Redesigning a minibinder against a dioxygenase ferredoxin

The target is the ferredoxin subunit of 3-phenylpropionate/cinnamic acid dioxygenase.

Target sequence: MRYVVGAVSDLPPGSSTIVYPDKVKSGIGVFNVEGQFYALKNTCPHMGGPLCKGKVRGTSQAELPADRLPEMHWVRDGEIVACPWHHWEFEIKTGRTIFESKQKVRSYPVKVESPEELERLKAGVETVPVTIEGATVVLEV

Starting minibinder: QKIIIQIIEIIIIILKYQLKKVNEELPDDDDDPNDPEYIRRIEIMDKIYSLKYRLEDLWQELVQ

A model of the two together, with the target as the first chain:
């Protein structure tokens, strides 16, 4: 099943949006990570929190050198989403947690399609989306 | 301060090791909420993220 998310121009790098296909009432978060699109179910596997309403961020990595003040490194910026309930962190690209926990959020395929591609997929129907100004983000549900 | 941050980071390292051991004994995507090892995995994850969140707060206070 295909679901039209919106124009690529409306979802710039580092941004995200939540869509609500009929089959997934909790919603699906669609994320632009450095020009590539990924989609995760808006349900944290921990306790069911609205994961995709969380912040898109990096993650902290602390270094504790013996001869100087502690250093905190912010790494993987834009690759991580943190659930707003209990701050569990998930890789946007894979839906997996950043540790060896094997916990995972369901991922959905995302494609970028031209207006011509959208029209061909609709089998010659003239009723194309009104906004055919550029490439369109299409989610596979 | 630095000592508290160091203690928290060491605890996180220990918890990550424990998580790795639990994961080696379970199949991927074990989701039986009554399985003691599934519950232990979730509890370890909760501890790690609670400490990580506190570590980030403490570090922000240190650098200000």

Every structure and outcome here is a computer prediction, and none was measured.

1. The first step makes two swaps in the binder, Leu26→Phe and Met45→Trp, and underperforms the starting design in silico. On helix 1, Phe26 loses leucine's faint contact with target Lys102. On helix 2, Met45 lies against the target's Trp88 and Thr97; tryptophan keeps Trp88, trades Thr97 for Phe99 and hydrogen bonds to Ser101. The added contacts do not explain the setback, which could come from either swap.

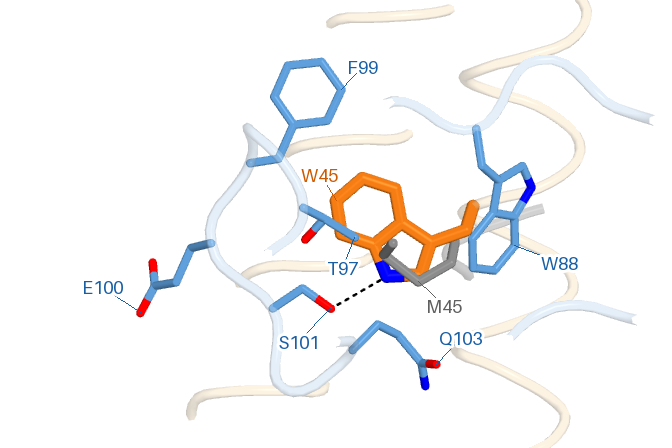
Met45→Trp, with the old side chain in gray, the new one in orange, and target residues including Trp88, Thr97, Phe99 and Ser101 in blue. Here and below, any dashes link polar atoms that lie close in one sampled model; the text goes by what most predictions agree on, which may be fewer bonds.

2. Asn23→Gln with Glu56→Asp has a neutral predicted effect, so the starting design remains the incumbent, the best so far and the base for the next step. On helix 1, Gln23 rests against target Ser101 and gives up a backbone hydrogen bond to Lys102. On helix 2, the shorter Asp56 no longer reaches target Trp74 but keeps the salt bridge to Arg57 and the hydrogen bond to Ser60, which may be enough.

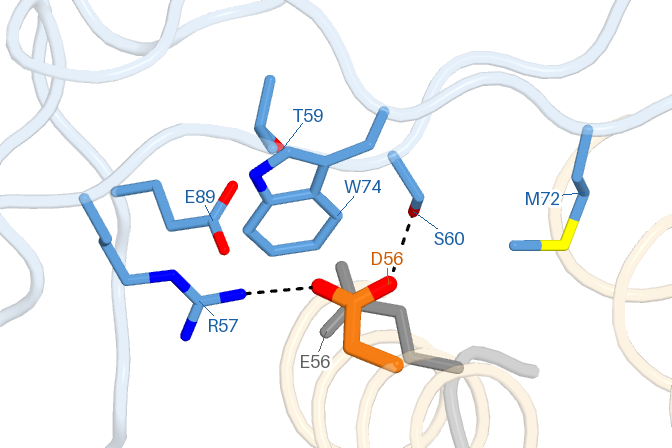
Glu56→Asp among the target's Arg57, Ser60, Trp74 and Glu89.

3. Lys2→Glu ties with the incumbent by the score. At the start of helix 1, the lysine only grazes the target's Arg68, Leu69 and Pro70, and glutamate makes no lasting contact. Charge probably matters little this far out.

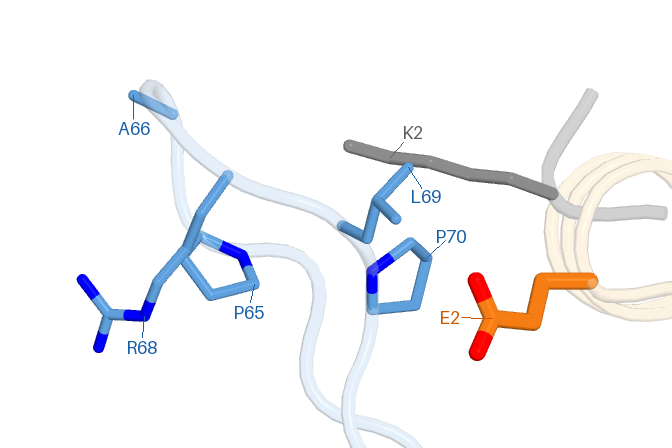
Lys2→Glu near the target's Arg68, Leu69 and Pro70.

4. Ile5→Leu makes no real difference in silico. This helix 1 isoleucine just brushes the target's Leu64 and Pro70, and its isomer finds no regular partner, so there seems little to lose.

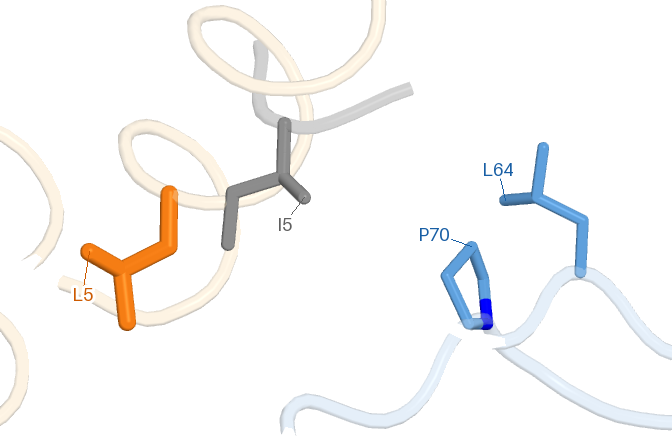
Ile5→Leu beside the target's Leu64 and Pro70.

5. For Glu9→Tyr with Ile42→Thr, the predicted effect is neutral. On helix 1, Tyr9 keeps the contact with target Leu64 and reaches Ala62, hydrogen bonding to its backbone. On helix 2, the smaller Thr42 holds on to target Trp88 but loses Gln103. A gain and a loss may cancel, or neither may matter.

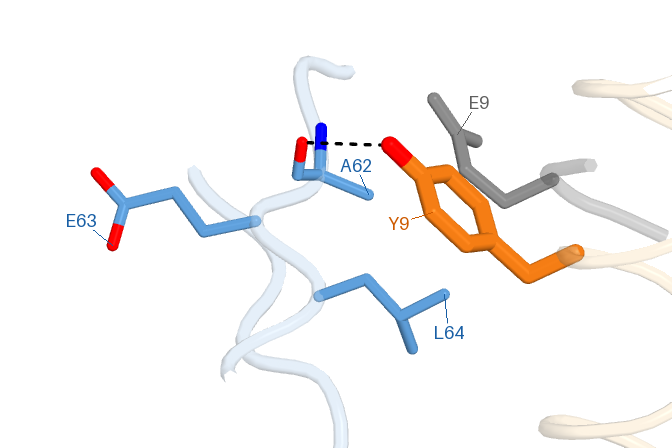
Glu9→Tyr with the target's Ala62, Glu63 and Leu64.

6. Leu62→Tyr performs on a par with the incumbent in silico. Near the end of helix 2, leucine leans on target Pro70, whereas tyrosine settles against nothing on the target. That hydrophobic contact appears dispensable.

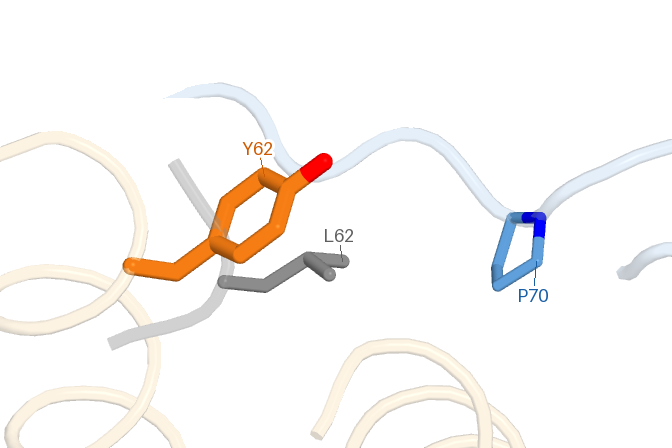
Leu62→Tyr next to target Pro70.

7. Asp46→Ser and Glu56→Asp together leave the design level by the score. On helix 2, Asp46 hydrogen bonds to the target's His46 and Trp88, and serine retains only the bond to the histidine. Asp56 still bonds to target Ser60, though this time without the Arg57 salt bridge. Binder Gln6 gains a contact with target Pro70, but it is unclear why the polar losses cost so little.

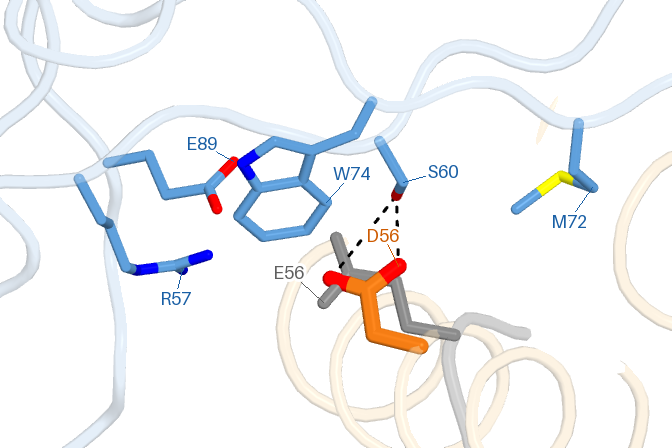
Glu56→Asp with the target's Arg57, Ser60, Met72, Trp74 and Glu89.

8. Pairing Lys16→Ile with Met45→Tyr has no appreciable predicted effect. In the middle of helix 1, isoleucine meets target Phe99 as lysine does, suggesting that this contact relies on the hydrocarbon part of the side chain. Tyr45 stays against target Trp88 and exchanges Thr97 for Gln103.

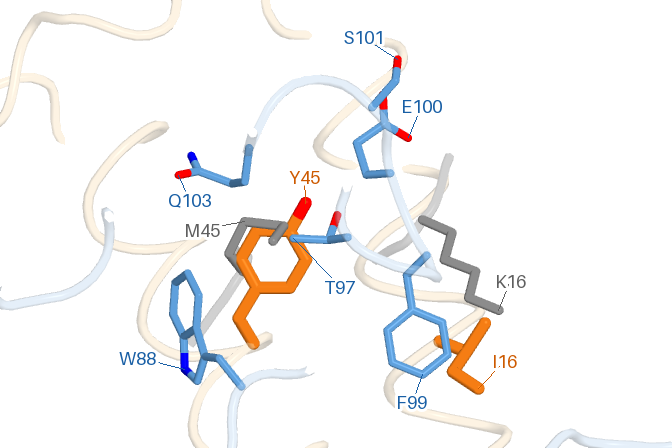
Met45→Tyr and Lys16→Ile around the target's Trp88, Thr97, Phe99 and Gln103.

9. With Asn23→His and Glu56→Arg, the design is inferior by the score. The binder cannot be placed reliably, so there are no new contacts to read. Arginine would bring a positive charge to where Glu56 pairs with target Arg57, making repulsion a plausible cause. His23 could also contribute, since it replaces a residue that contacts target Lys102.

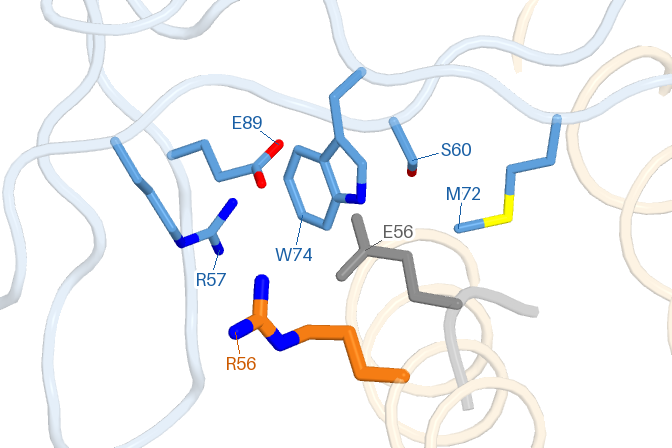
Glu56→Arg shown with the target's Arg57, Ser60, Trp74 and Glu89.

10. Lys2→Glu returns alongside Glu25→Asp, and the pair matches the incumbent in silico. Glu2 again lacks lysine's fleeting contacts, and neither acid at binder position 25, late in helix 1, engages the target consistently. Both swaps seem too peripheral to count.

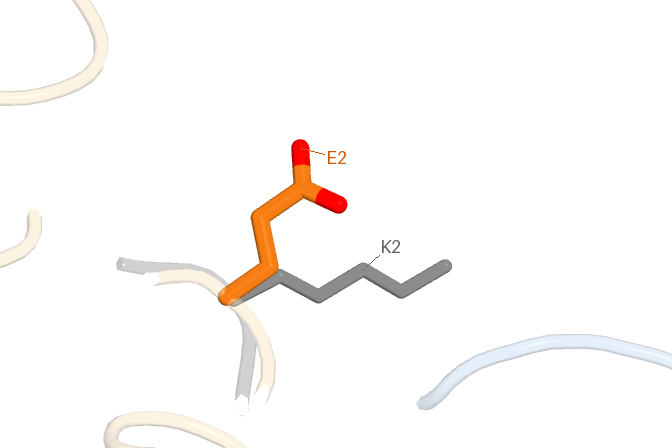
Lys2→Glu, with the old binder laid onto the new pose and no target residue near enough to draw.

11. The predicted effect of Ile5→Thr with Leu55→Phe is neutral. Thr5 has no persistent partner, while Phe55 on helix 2 sits against target Met72 just as leucine does. Binder Trp59 picks up the target's His73 and Trp74. There appears to be room for a ring at position 55, with no evident reward.

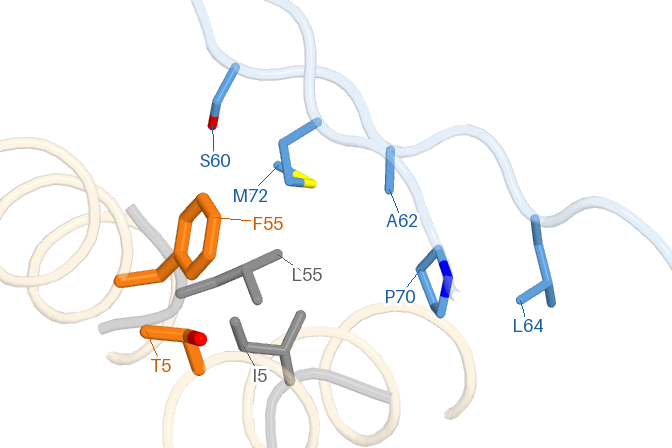
Leu55→Phe and Ile5→Thr with the target's Leu64, Pro70 and Met72.

12. Leu62→Phe is neither superior nor inferior by the score. Like tyrosine, phenylalanine loses touch with target Pro70, reinforcing the idea that this contact is optional. Elsewhere, binder Glu9 gains a hydrogen bond to the backbone of target Met72.

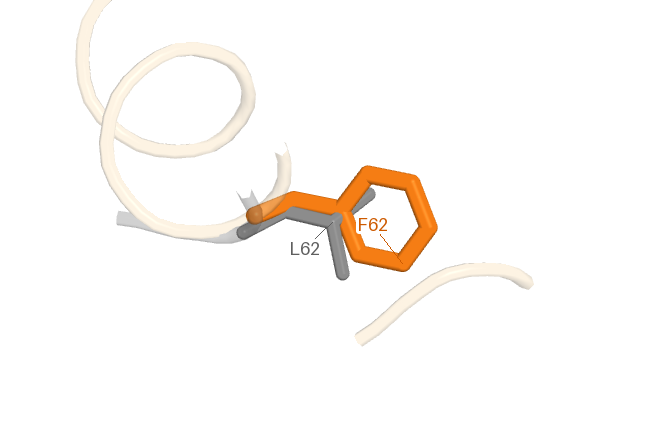
Leu62→Phe, with the old binder overlaid on the new pose and no target residue within drawing range.

13. Lys16→Trp with Pro27→Asn outperforms the starting design in silico and becomes the incumbent. Where lysine touches only target Phe99, the broad indole of Trp16 spans Phe99 and Ala62. At the end of helix 1, Pro27 has no stable contact, while Asn27 hydrogen bonds through its backbone to target Lys102. Covering more hydrophobic surface could help, as could freeing the backbone from proline's ring, and this step cannot separate the two.

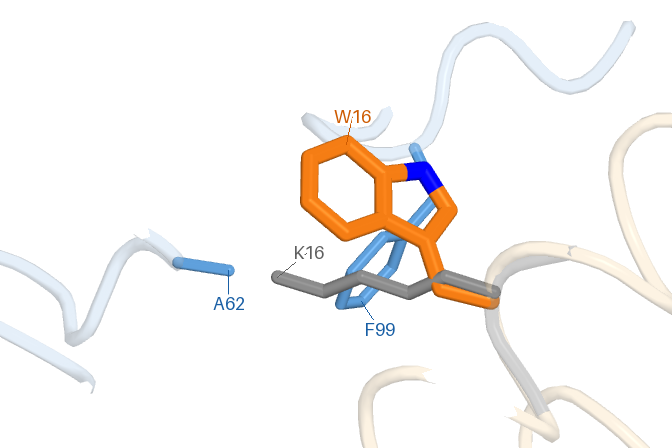
Lys16→Trp with the target's Ala62 and Phe99, the old binder superimposed on the new pose.

14. For Asp46→Asn with Leu58→Lys, the predicted effect is strongly positive, and both swaps carry forward. Asn46 keeps the hydrogen bonds to the target's His46 and Trp88, and position 58 on helix 2 has no firm target contact before or after. Along helix 1, binder Ile13 gains the target's Glu71 and Met72, and binder Trp16 bonds to the backbone of target Ser60, while Glu9 loses some of its contacts. These shifts do not clearly account for so large a gain. One possibility is that a less negative binder suits this acid-rich target, provided both hydrogen bonds survive, as they do not with serine in step 7.

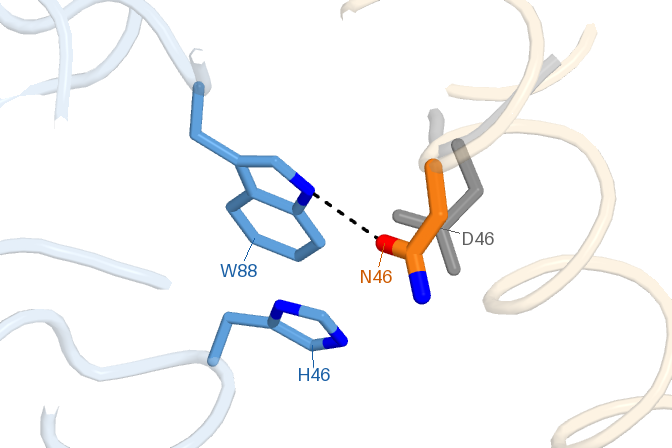
Binder Asp46→Asn beside the target's His46 and Trp88.

15. Tyr53→Phe draws level with the new incumbent in silico. This helix 2 ring lies against the target's Arg57, Ala82 and His87 with or without its hydroxyl, and phenylalanine also touches Lys55. The ring seems to do the work, and the incumbent keeps its tyrosine.

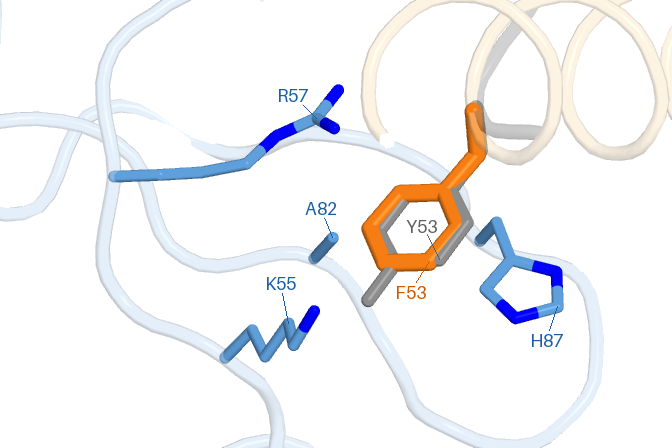
Tyr53→Phe among the target's Lys55, Arg57, Ala82 and His87.

16. Glu9→Ser with Asp57→Gly is far inferior by the score. The binder shifts on the target, with position 9 moving from target Met72 to Pro70 and binder Ile12 also losing Met72. On helix 2, glycine removes the salt bridge between Asp57 and target Lys55. That loss, glycine's tendency to loosen a helix and the shorter side chain at position 9 are all possible causes.

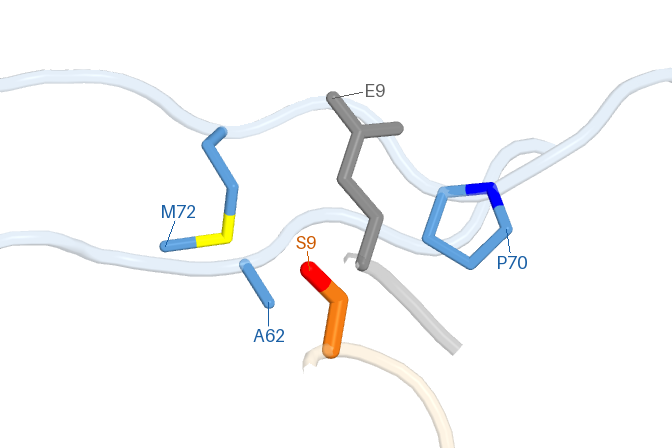
Glu9→Ser near the target's Ala62, Pro70 and Met72, with the old binder laid onto the new pose.

17. Combining Met45→Leu and Asp57→Leu gives a design that underperforms by a wide margin in silico. Leu45 keeps target Trp88 and adds Phe99, but Leu57 cannot form the salt bridge to target Lys55. The contacts that binder Ile13 and Trp16 gained in step 14 also disappear. Two large setbacks now share the loss of Asp57, which suggests that its charge pair matters, although neither isolates it.

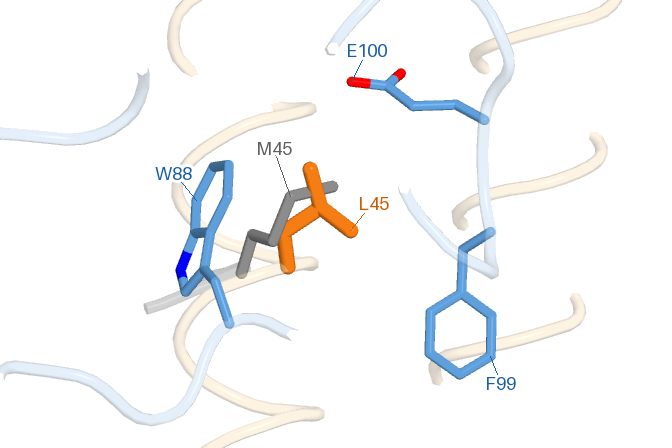
Met45→Leu with the target's Trp88, Phe99 and Glu100.

18. Asn23→Gln, now on its own, is superior by the score and joins the incumbent. By this stage Asn23 lies against the target's Phe99 and Ser101 and hydrogen bonds to the Phe99 backbone. Glutamine keeps both neighbors and bonds to target Thr97 instead, so its extra reach may place the amide better. The same swap brought no gain in step 2, where both the surrounding design and the accompanying Glu56→Asp could have made the difference.

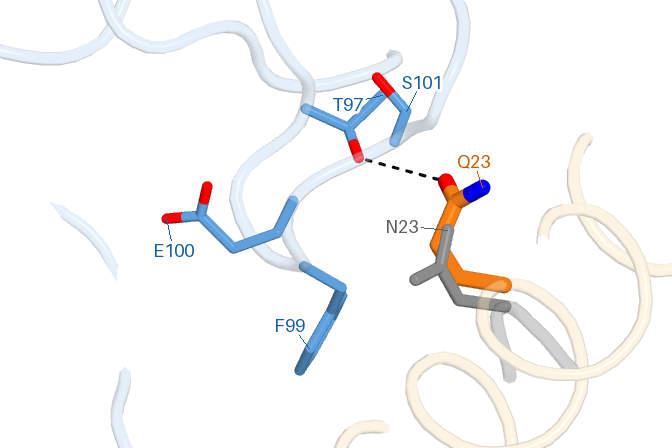
Asn23→Gln beside the target's Thr97, Phe99, Glu100 and Ser101.

19. Leu19→Ile with Tyr53→Phe has a negative predicted effect, and neither swap is kept. On helix 1, Ile19 still meets target Phe99, and Phe53 retains tyrosine's partners while adding a backbone hydrogen bond to target Arg57. Binder Trp16, however, leaves the target's Gln61 and Ala62 and gains Ile98. Since Tyr53→Phe alone was neutral in step 15, suspicion falls on the β-branched isoleucine, which may disturb Trp16 one turn away, though the combination could be responsible.

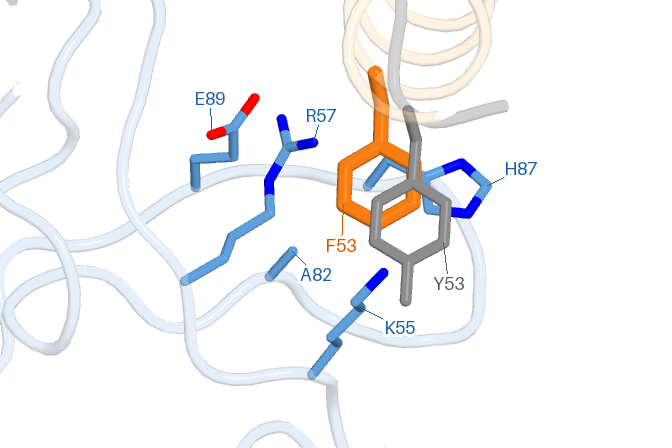
Tyr53→Phe with the target's Lys55, Arg57, Ala82, His87 and Glu89.

The best design overall comes from step 18 and far outperforms the start in silico, with a confidently predicted interface. It carries Lys16→Trp, Asn23→Gln, Pro27→Asn, Asp46→Asn and Leu58→Lys.

Final sequence: QKIIIQIIEIIIIILWYQLKKVQEELNDDDDDPNDPEYIRRIEIMNKIYSLKYRLEDKWQELVQ

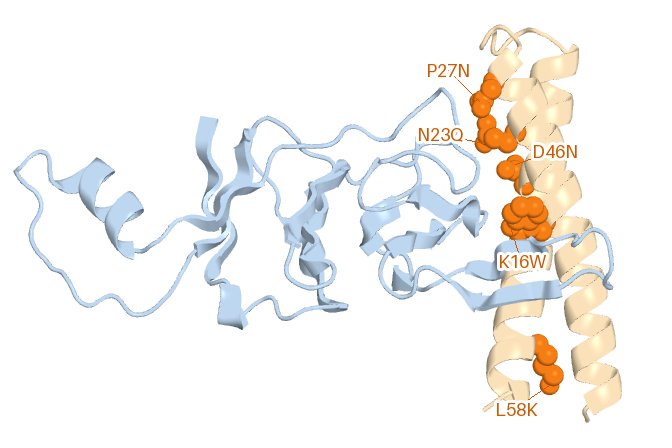
The final complex, with the target in pale blue, the binder in pale orange and the side chains that differ from the start as orange spheres.

Against this target, the predictions favor two helices that combine hydrophobic packing with well-placed polar groups. On helix 1, that means aliphatic Ile12 and Ile13 against target Met72, a large aromatic at position 16 spanning the target's Ala62 and Phe99, and leucine at 19 beside that same Phe99. Amides at 23 and 27 engage the target loop from Thr97 to Lys102. Glutamine at 23 is the only gain traced to a single swap; the others arrive in pairs.

On helix 2, the favored design surrounds target Trp88 with Ile42, Met45 and Tyr49, and uses a neutral amide at 46 to hydrogen bond to the target's His46 and Trp88, accompanied by Lys58 outside the interface. Aromatic rings at 53 and 59 cover the target's His87 and Trp74, respectively. Charges are complementary: binder Lys52 pairs with target Glu89, an acid at 56 faces target Arg57, and Asp57, which can pair with target Lys55, looks worth keeping.

The predictions argue against arginine at binder position 56, glycine or leucine at 57, isoleucine at 19 and tryptophan at 45, although each was tried with a second swap that may share or bear the blame. Swaps at the peripheral positions 2, 5, 25 and 62 do little to predicted binding in either direction.